The target is the crossover junction endodeoxyribonuclease RuvC from the Patescibacteria group.

Target sequence: MFQQMQNKRQPTRSSFAKQKLSGHVQNRSIAIDPGYDRMGAAVFEGSTLIHSECFEPPKGGFAERLRAIHERVAALITEYSPSSLALETLFFSKNQTTAIKVAEARGVIELAAAEASIPVVEYSPQAVKTAVTGSGNADKEGVKKMAMLLLKLPEKKRLDDEYDAIALGVAHTASYKSTPL

Starting binder: DPDRDREEVRFLARALLRWEEALEETPDGKDGKPIRRVYNNVRRRLLRAIRRFFRDRRRRRRQ

In silico complex, binder last:
């Protein structure tokens, strides 16, 4: 038995109300730098960084670390309601054990995005470096410096994983439009 | 491939707009110089990508 069939009008007078109709904030995105030992995360509203962190899963077995990673990403999605999630493209190296662990961490991150019905968009390391420094072969210090200047970040102690997620978010906000037009 | 070229142009143009905003918000000085350098580098890459797009599109039309 359907209840309230009345007035399902979009609240078109306010962009915030319109953006919340889908359960997601349309100009908000989350960028994740996956890792087994640490996970960087950065949340953007438009081109403005509104949150960043380096999450260290609790000590424990591999399955417990994967659960903690999934739970943290799901919590961030719940708190910030992003409309998209960015990951860096995974390239396999000769160290298959490390690549497998990173791929499994990525899997639980993608699961959290799928459970929230938000798209996952991937970026090459070269695309990230180009967006942040103008050079596809910049080093990590160059990327970090330019991200701090671009976003006017205060000097704080941050782990590299956090800066990596911030840089990924810069590339994503520069290139991704969650519009439909 | 003109379609890949078009996507690269789109990406670089949006990146350039972001760096242009940073230039406008950062007066000349120590921090303005590295920001201007990135802006110029992205602009240079954008111009090359635009030239490549039209060159590749012209070749496709002749075929």
């Amino acid at each position: 038995m359907f209840q309230q069939m009345q007035n399902k009008r979009q609240p078109t007078r306010s962009s915030f109300a319109k953006q919340k109709l889908s359960g997601h904030v349309q100009n908000r995105s989350i960028a994740i730098d996956p890792g087994y030992d640490r996970m960087g995360a950065a949340v953007f509203e438009g081109s403005t960084l509104i949150h960043s962190e380096c999450f260290e899963p609790p000590k424990g077995g591999f399955a417990e670390r994967l659960r903690a990673i999934h739970e943290r990403v799901a919590a961030l999605i719940t708190e910030y309601s992003p409309s998209s999630l960015a990951l860096e493209t995974l390239f396999f190296s000769k160290n298959q054990t490390t690549a497998i662990k990173v791929a499994e961490a990525r899997g639980v991150i993608e699961l959290a995005a799928a459970e929230a019905s938000i798209p996952v968009v991937e970026y090459s390391p070269q695309a990230v470096k180009t967006a942040v420094t103008g050079s596809g072969n910049a080093d990590k210090e160059g990327v970090k410096k330019m991200a701090m200047l671009l976003l006017k970040l205060p000097e704080k102690k941050r782990l590299d994983d956090e800066y990596d997620a911030i840089a990924l978010g810069v590339a994503h906000t520069a290139s991704y439009k969650s519009t439909p037009l | 491939d003109p379609d890949r070229d078009r996507e690269e142009v789109r990406f670089l143009a949006r990146a350039l707009l972001r760096w242009e905003e940073a230039l406008e918000e950062t007066p000349d000085g120590k921090d303005g110089k590295p920001i201007r350098r990135v802006y110029n580098n992205v602009r240079r890459r954008l111009l090359r990508a635009i030239r490549r797009f039209f060159r590749d599109r012209r070749r496709r039309r002749r075929q």

All structures and effects described here are computed, and real binding may differ.

What happens when the starting binder, our first parent, receives Ala22Leu in its first helix and Arg45Lys in its second? Computed binding goes down, and the parent is kept. Ala22 only grazes target Leu150, while Arg45 lies lightly against target Thr130, Gly134 and Gly136. The variant has no reliable pose, so neither mutation can be singled out.

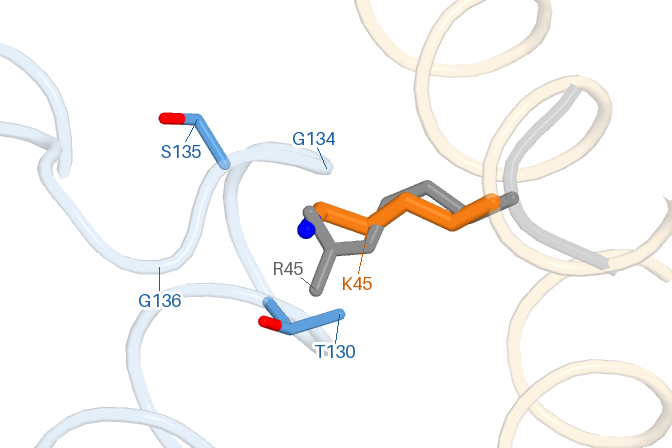
Arg45Lys near target Thr130, Gly134, Ser135 and Gly136, with the old side chain gray, the new one orange and target residues blue. The close-ups each come from a single predicted structure, whose polar contacts are dashed; some don't hold up in repeat predictions, and the text doesn't count them.

How does the binder respond to Glu8Val and Arg14Asn, both in the first helix? It is predicted to bind more tightly, and this variant becomes the parent. Arg14 lies against target Ala174, Ser175 and Lys177, whereas the shorter Asn14 hydrogen-bonds to the backbone of Ala174. That bond, and removing a positive charge beside a lysine, may explain the gain. Position 8 makes no lasting contact in either form, but its contribution cannot be excluded.

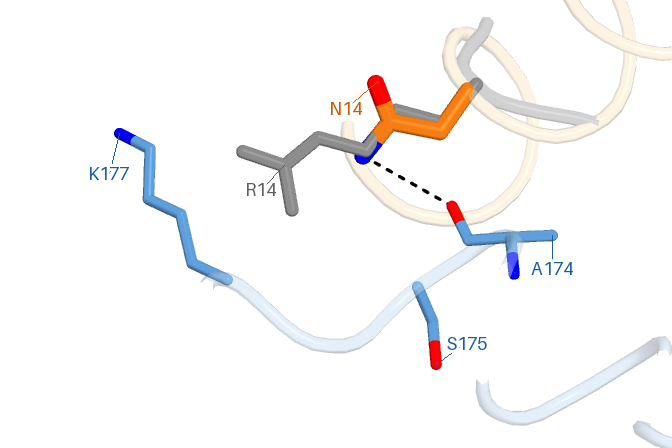
Arg14Asn beside target Ala174, Ser175 and Lys177.

What about Val9Ala with Ala22Val? The pair is predicted to diminish binding sharply and is discarded. Val9 has no persistent target contact, and Ala22 just reaches target Leu150. No trustworthy pose emerges, though a branched valine may fit poorly where alanine sits.

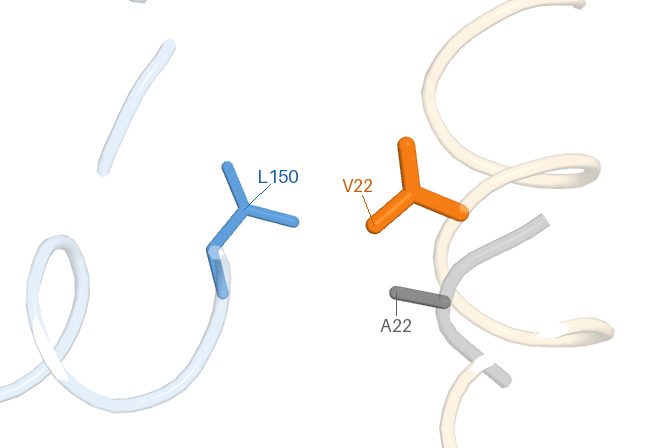
Ala22Val beside target Leu150, overlaid on the parent's pose.

Does Ala13Leu, in the first helix, make a difference? It underperforms in silico, so alanine stays. Neither side chain holds a contact with the target, and the interface does not explain the loss.

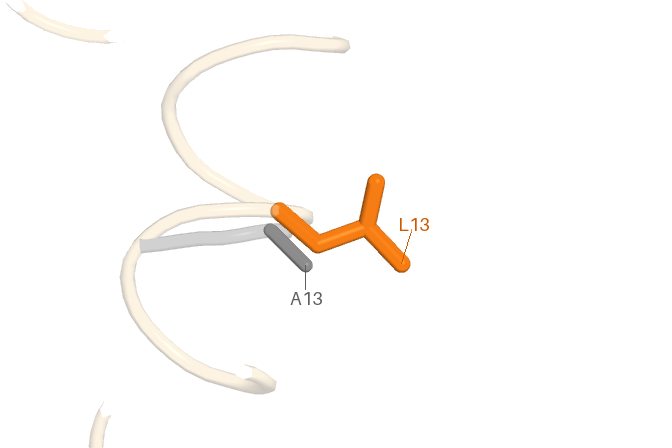
Ala13Leu, with no target residue near enough to draw.

Where do Arg10Ile and Asp31Thr take the design? Computed binding goes down steeply, leaving the parent in place. In the parent, Arg10 hydrogen-bonds to the backbone of target Ser175, and Asp31, in the second helix, rests on target Leu149. Isoleucine cannot make that side-chain bond, but the variant's placement is uncertain and either mutation could be responsible.

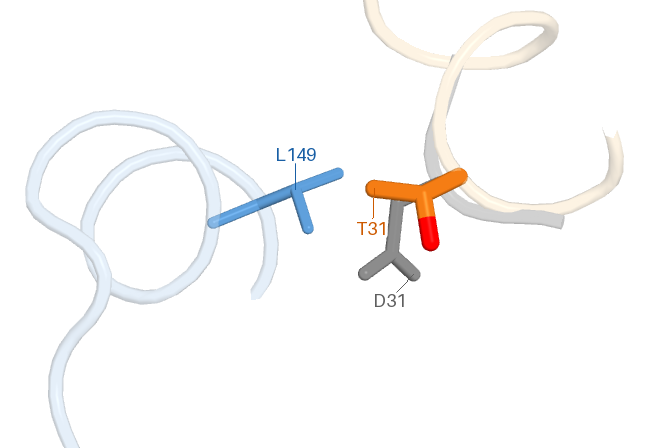
Asp31Thr beside target Leu149, superimposed on the parent's pose.

What does Val38Ala do in the second helix? The variant is predicted to bind far more weakly and is dropped. Val38 nestles against target Thr133 and Met146, and with alanine the model finds no dependable pose. Since this is a single mutation, valine's two extra methyl groups appear to supply important hydrophobic packing.

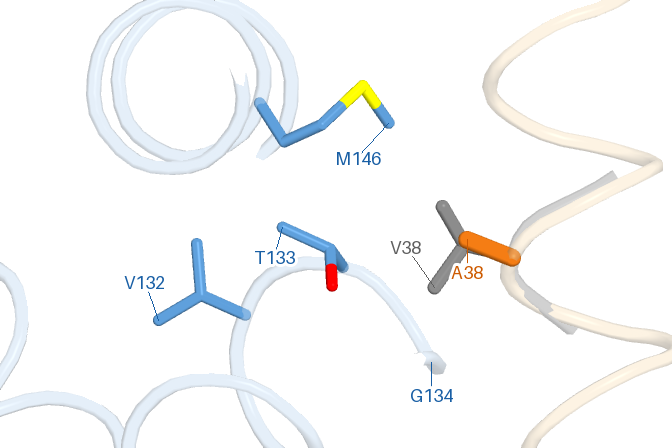
Val38Ala among target Val132, Thr133, Gly134 and Met146.

How do Leu12Ile and Pro34Tyr fare together? They underperform badly in silico, and neither is retained. Leu12, in the first helix, brushes target Thr130, while Pro34, in the second, sits on target Met146 and Leu149. A tyrosine ring might crowd that spot, but with two changes and no clear pose this remains a guess.

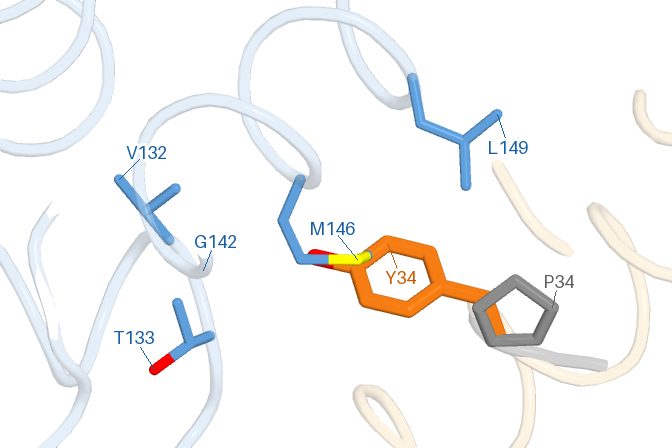
Pro34Tyr near target Thr133, Met146 and Leu149, placed on the parent's pose.

Suppose Asn41Arg is combined with Arg45Lys: what follows? The combination is predicted to boost binding, and both mutations are carried forward. Arg41 keeps the asparagine's contact with target Gly134 and adds a hydrogen bond to the backbone of target Thr133. Lys45 touches target Thr130, as the arginine does, and also Gly134. Long side chains seem suited to reaching this exposed backbone, although the credit cannot be divided.

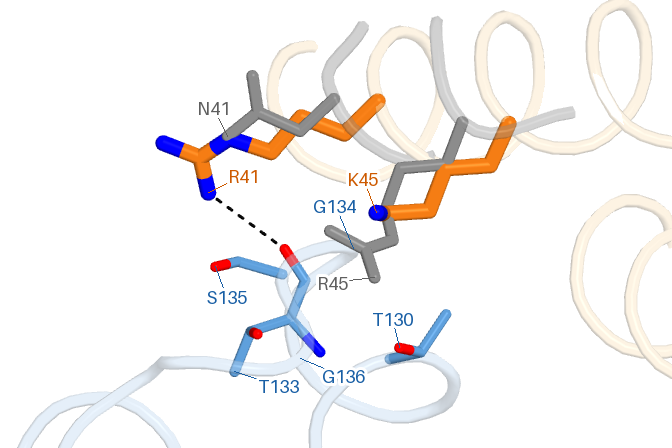
Asn41Arg and Arg45Lys near target Thr130, Thr133 and Gly134.

What is the effect of Arg18Met in the first helix? Computed binding goes up, making this the new parent. Arg18 contacts target Ser47 and Leu150 and hydrogen-bonds to the latter's backbone. Met18 gives up that bond and settles against target Leu150 and Val170. A flexible, nonpolar side chain probably suits this greasy patch better than a charged one.

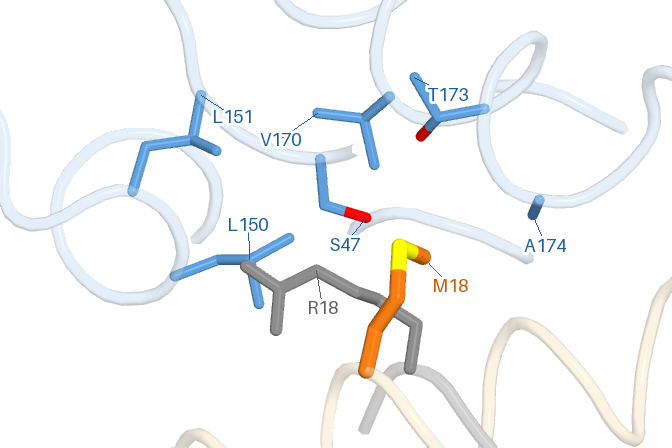
Arg18Met near target Ser47, Leu150, Val170 and Thr173.

And what does Ala22Leu do on its own? It is predicted to diminish binding greatly, so Ala22 remains. Leucine presses on target Leu150, which alanine only skims, yet more contact does not mean a better fit. Every variant with a larger residue here loses ground, suggesting that the helix needs to lie close to the target.

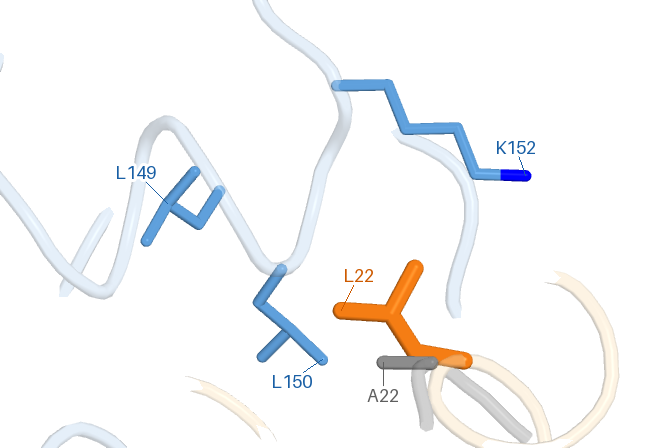
Ala22Leu beside target Leu149, Leu150 and Lys152.

How does Ile35Leu, a swap between isomers in the second helix, play out? Computed binding goes down a long way, and isoleucine is kept. Ile35 makes only glancing contact with target Met146 and Leu149, yet the leucine variant cannot be placed reliably. Branching may matter, but such light contacts do not account for so large a loss.

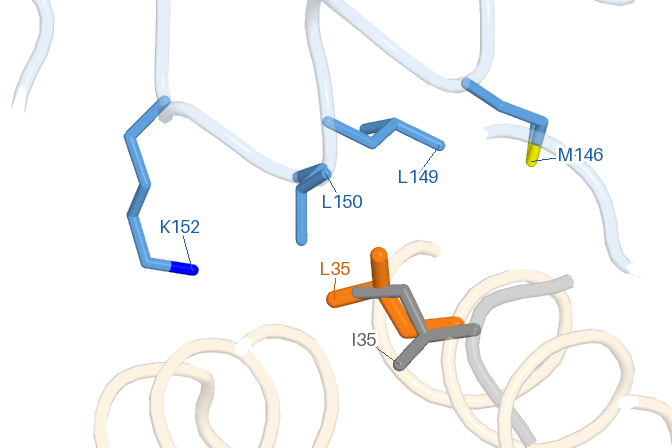
Ile35Leu near target Met146, Leu149, Leu150 and Lys152.

What comes of Arg10Tyr with Lys45Ser? This variant is predicted to bind much more weakly and is set aside. Arg10, which in this parent just grazes target Ser178, gives way to a tyrosine with no lasting contact. Lys45 lies on target Thr130 and Gly134, while serine scarcely reaches Gly134. Both positions lose contact, so either or both may matter.

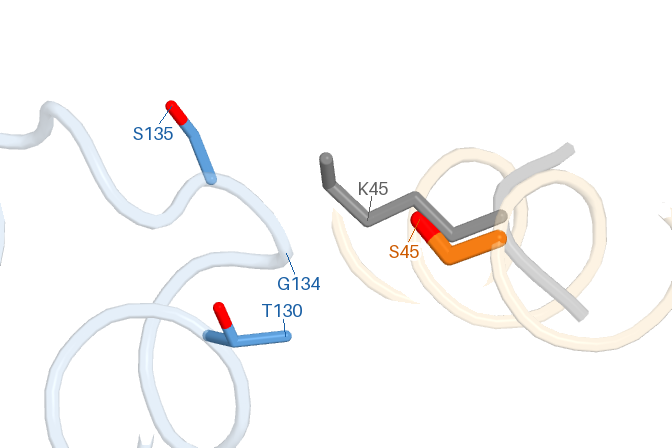
Lys45Ser near target Thr130, Gly134 and Ser135.

How does the parent take Asn14Val and Asp31Glu? The variant underperforms by a wide margin in silico and is not adopted. Valine cannot reproduce the hydrogen bond from Asn14 to the backbone of target Ala174, and glutamate lengthens the side chain that rests on target Leu149. The lost bond is a plausible cause, though no reliable pose supports the idea.

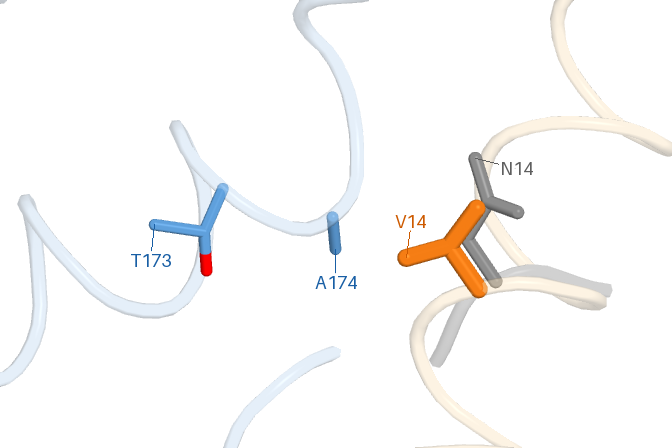
Asn14Val beside target Thr173 and Ala174.

What changes with Val42Leu in the second helix? It outperforms the parent in silico and replaces it. Valine hardly reaches target Thr130 and Gly134, whereas leucine packs against both, probably filling a gap. The gain comes even though Met18 loses touch with target Val170, and Lys45 with target Gly134, in this model.

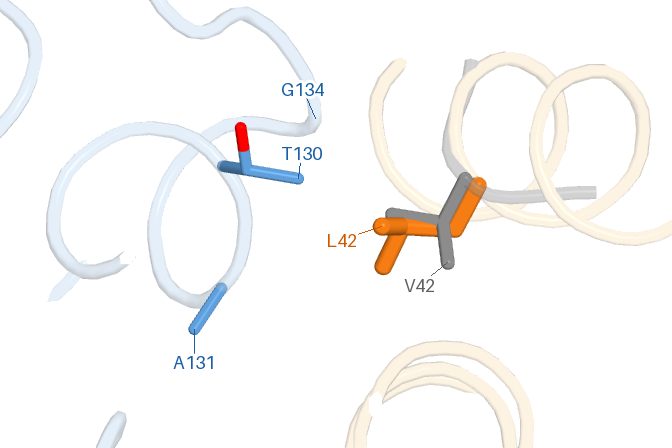
Val42Leu near target Thr130, Ala131 and Gly134.

What results from Arg6Glu together with Pro34Asp? Tighter binding is predicted, and both mutations join the parent. Asp34 keeps the proline's contact with target Met146 and trades the one with target Leu149 for a salt bridge to target Lys145. Position 6, in the first helix, has no stable contact before or after. The charge pairing is the likelier explanation, but it is not tested alone.

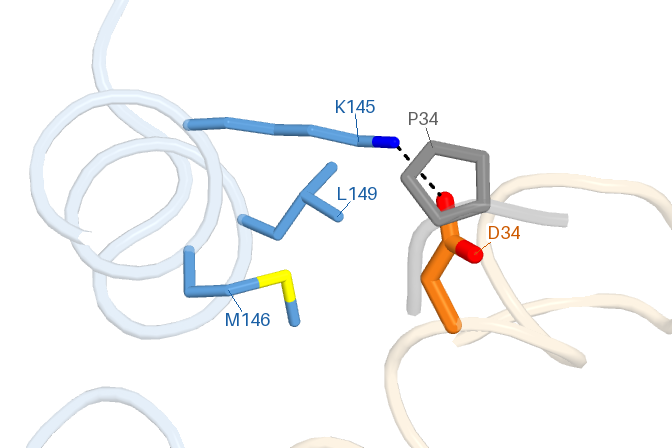
Pro34Asp near target Lys145, Met146 and Leu149.

Does Glu7Ala, in the first helix, alter the picture? Computed binding is about unchanged, and the parent stands. Neither residue engages the target steadily, which fits the neutral result.

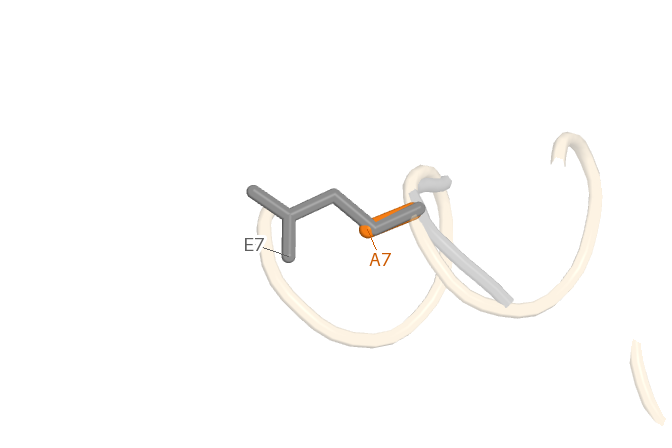
Glu7Ala, with no target residue within drawing range.

What about Arg44Ala in the second helix? The variant performs much like the parent in silico and is not taken up. Unlike binder Arg41, Arg44 has no sustained target contact to lose, and alanine adds none.

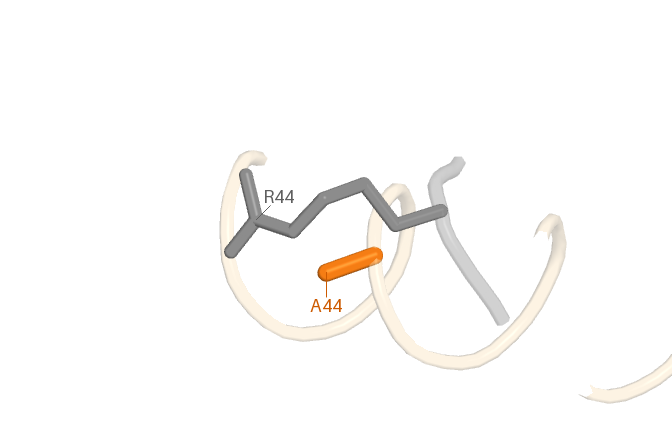
Arg44Ala, with no target residue close enough to show.

How do Phe11Met and Val38Lys affect the design? They are predicted to diminish binding severely, so the parent is retained. The ring of Phe11, in the first helix, spans target Ala127, Thr130, Ala131, Ala174 and Ser175, and Val38 sits against target Thr133 and Met146. Methionine lacks that flat face, and lysine brings charge to a hydrophobic contact. Either could be costly, and no credible pose is found to distinguish them.

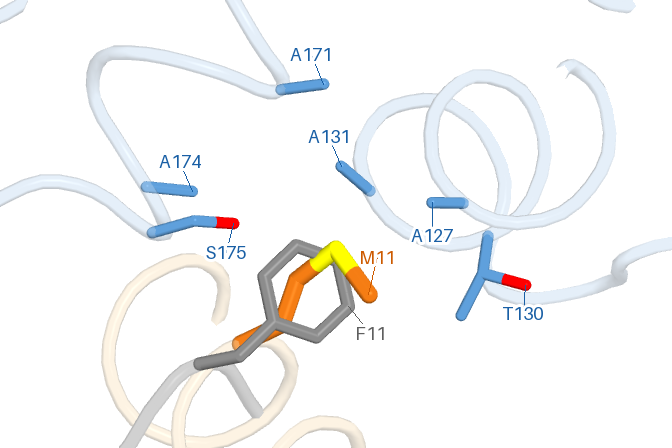
Phe11Met among target Ala127, Thr130, Ala131, Ala174 and Ser175.

The best design overall carries Arg6Glu, Glu8Val, Arg14Asn, Arg18Met, Pro34Asp, Asn41Arg, Val42Leu and Arg45Lys. It far outperforms the starting binder in silico, with a confidently modelled interface.

Final binder: DPDRDEEVVRFLANALLMWEEALEETPDGKDGKDIRRVYNRLRRKLLRAIRRFFRDRRRRRRQ

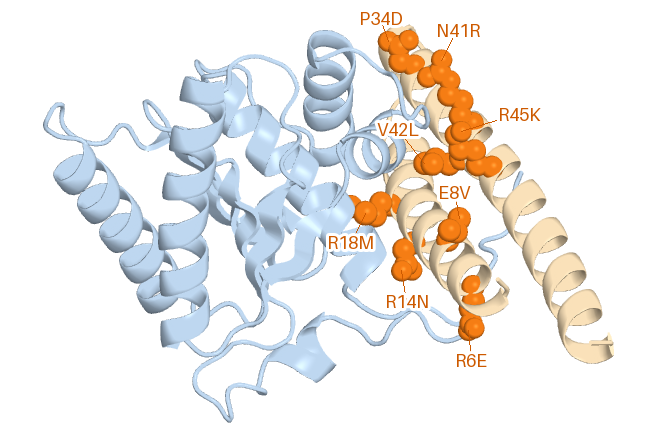
The final complex, with the target pale blue, the binder pale orange and side chains that differ from the start as orange spheres.

What, then, does this target want from a binder? The predictions favor a nonpolar core shared between two helices. In the first, Phe11 covers the target's small residues around Ala131, and Met18 meets target Leu150 and, in the final model, Val170 again. Trp19, never varied, lies on target Val132, Met146 and Leu150 and hydrogen-bonds to the backbone of target Ala131. In the second helix, the favored residues are Ile35 against target Leu149, Val38 against target Thr133 and Met146, and Leu42 against target Thr130 and Gly134.

Around that core, the predictions favor side chains that bond to the target's backbone, Asn14 to Ala174 and Arg41 to Thr133. Acids pair with the target's lysines, Asp34 with Lys145 and the untested Glu25 with Lys152, while binder Lys30 remains a possible source of repulsion near Lys145. Binder positions 7 and 44 tolerate alanine. The models argue against enlarging Ala22 or Ala13, shrinking Val38, returning arginine to position 18, or assuming that leucine can stand in for Ile35.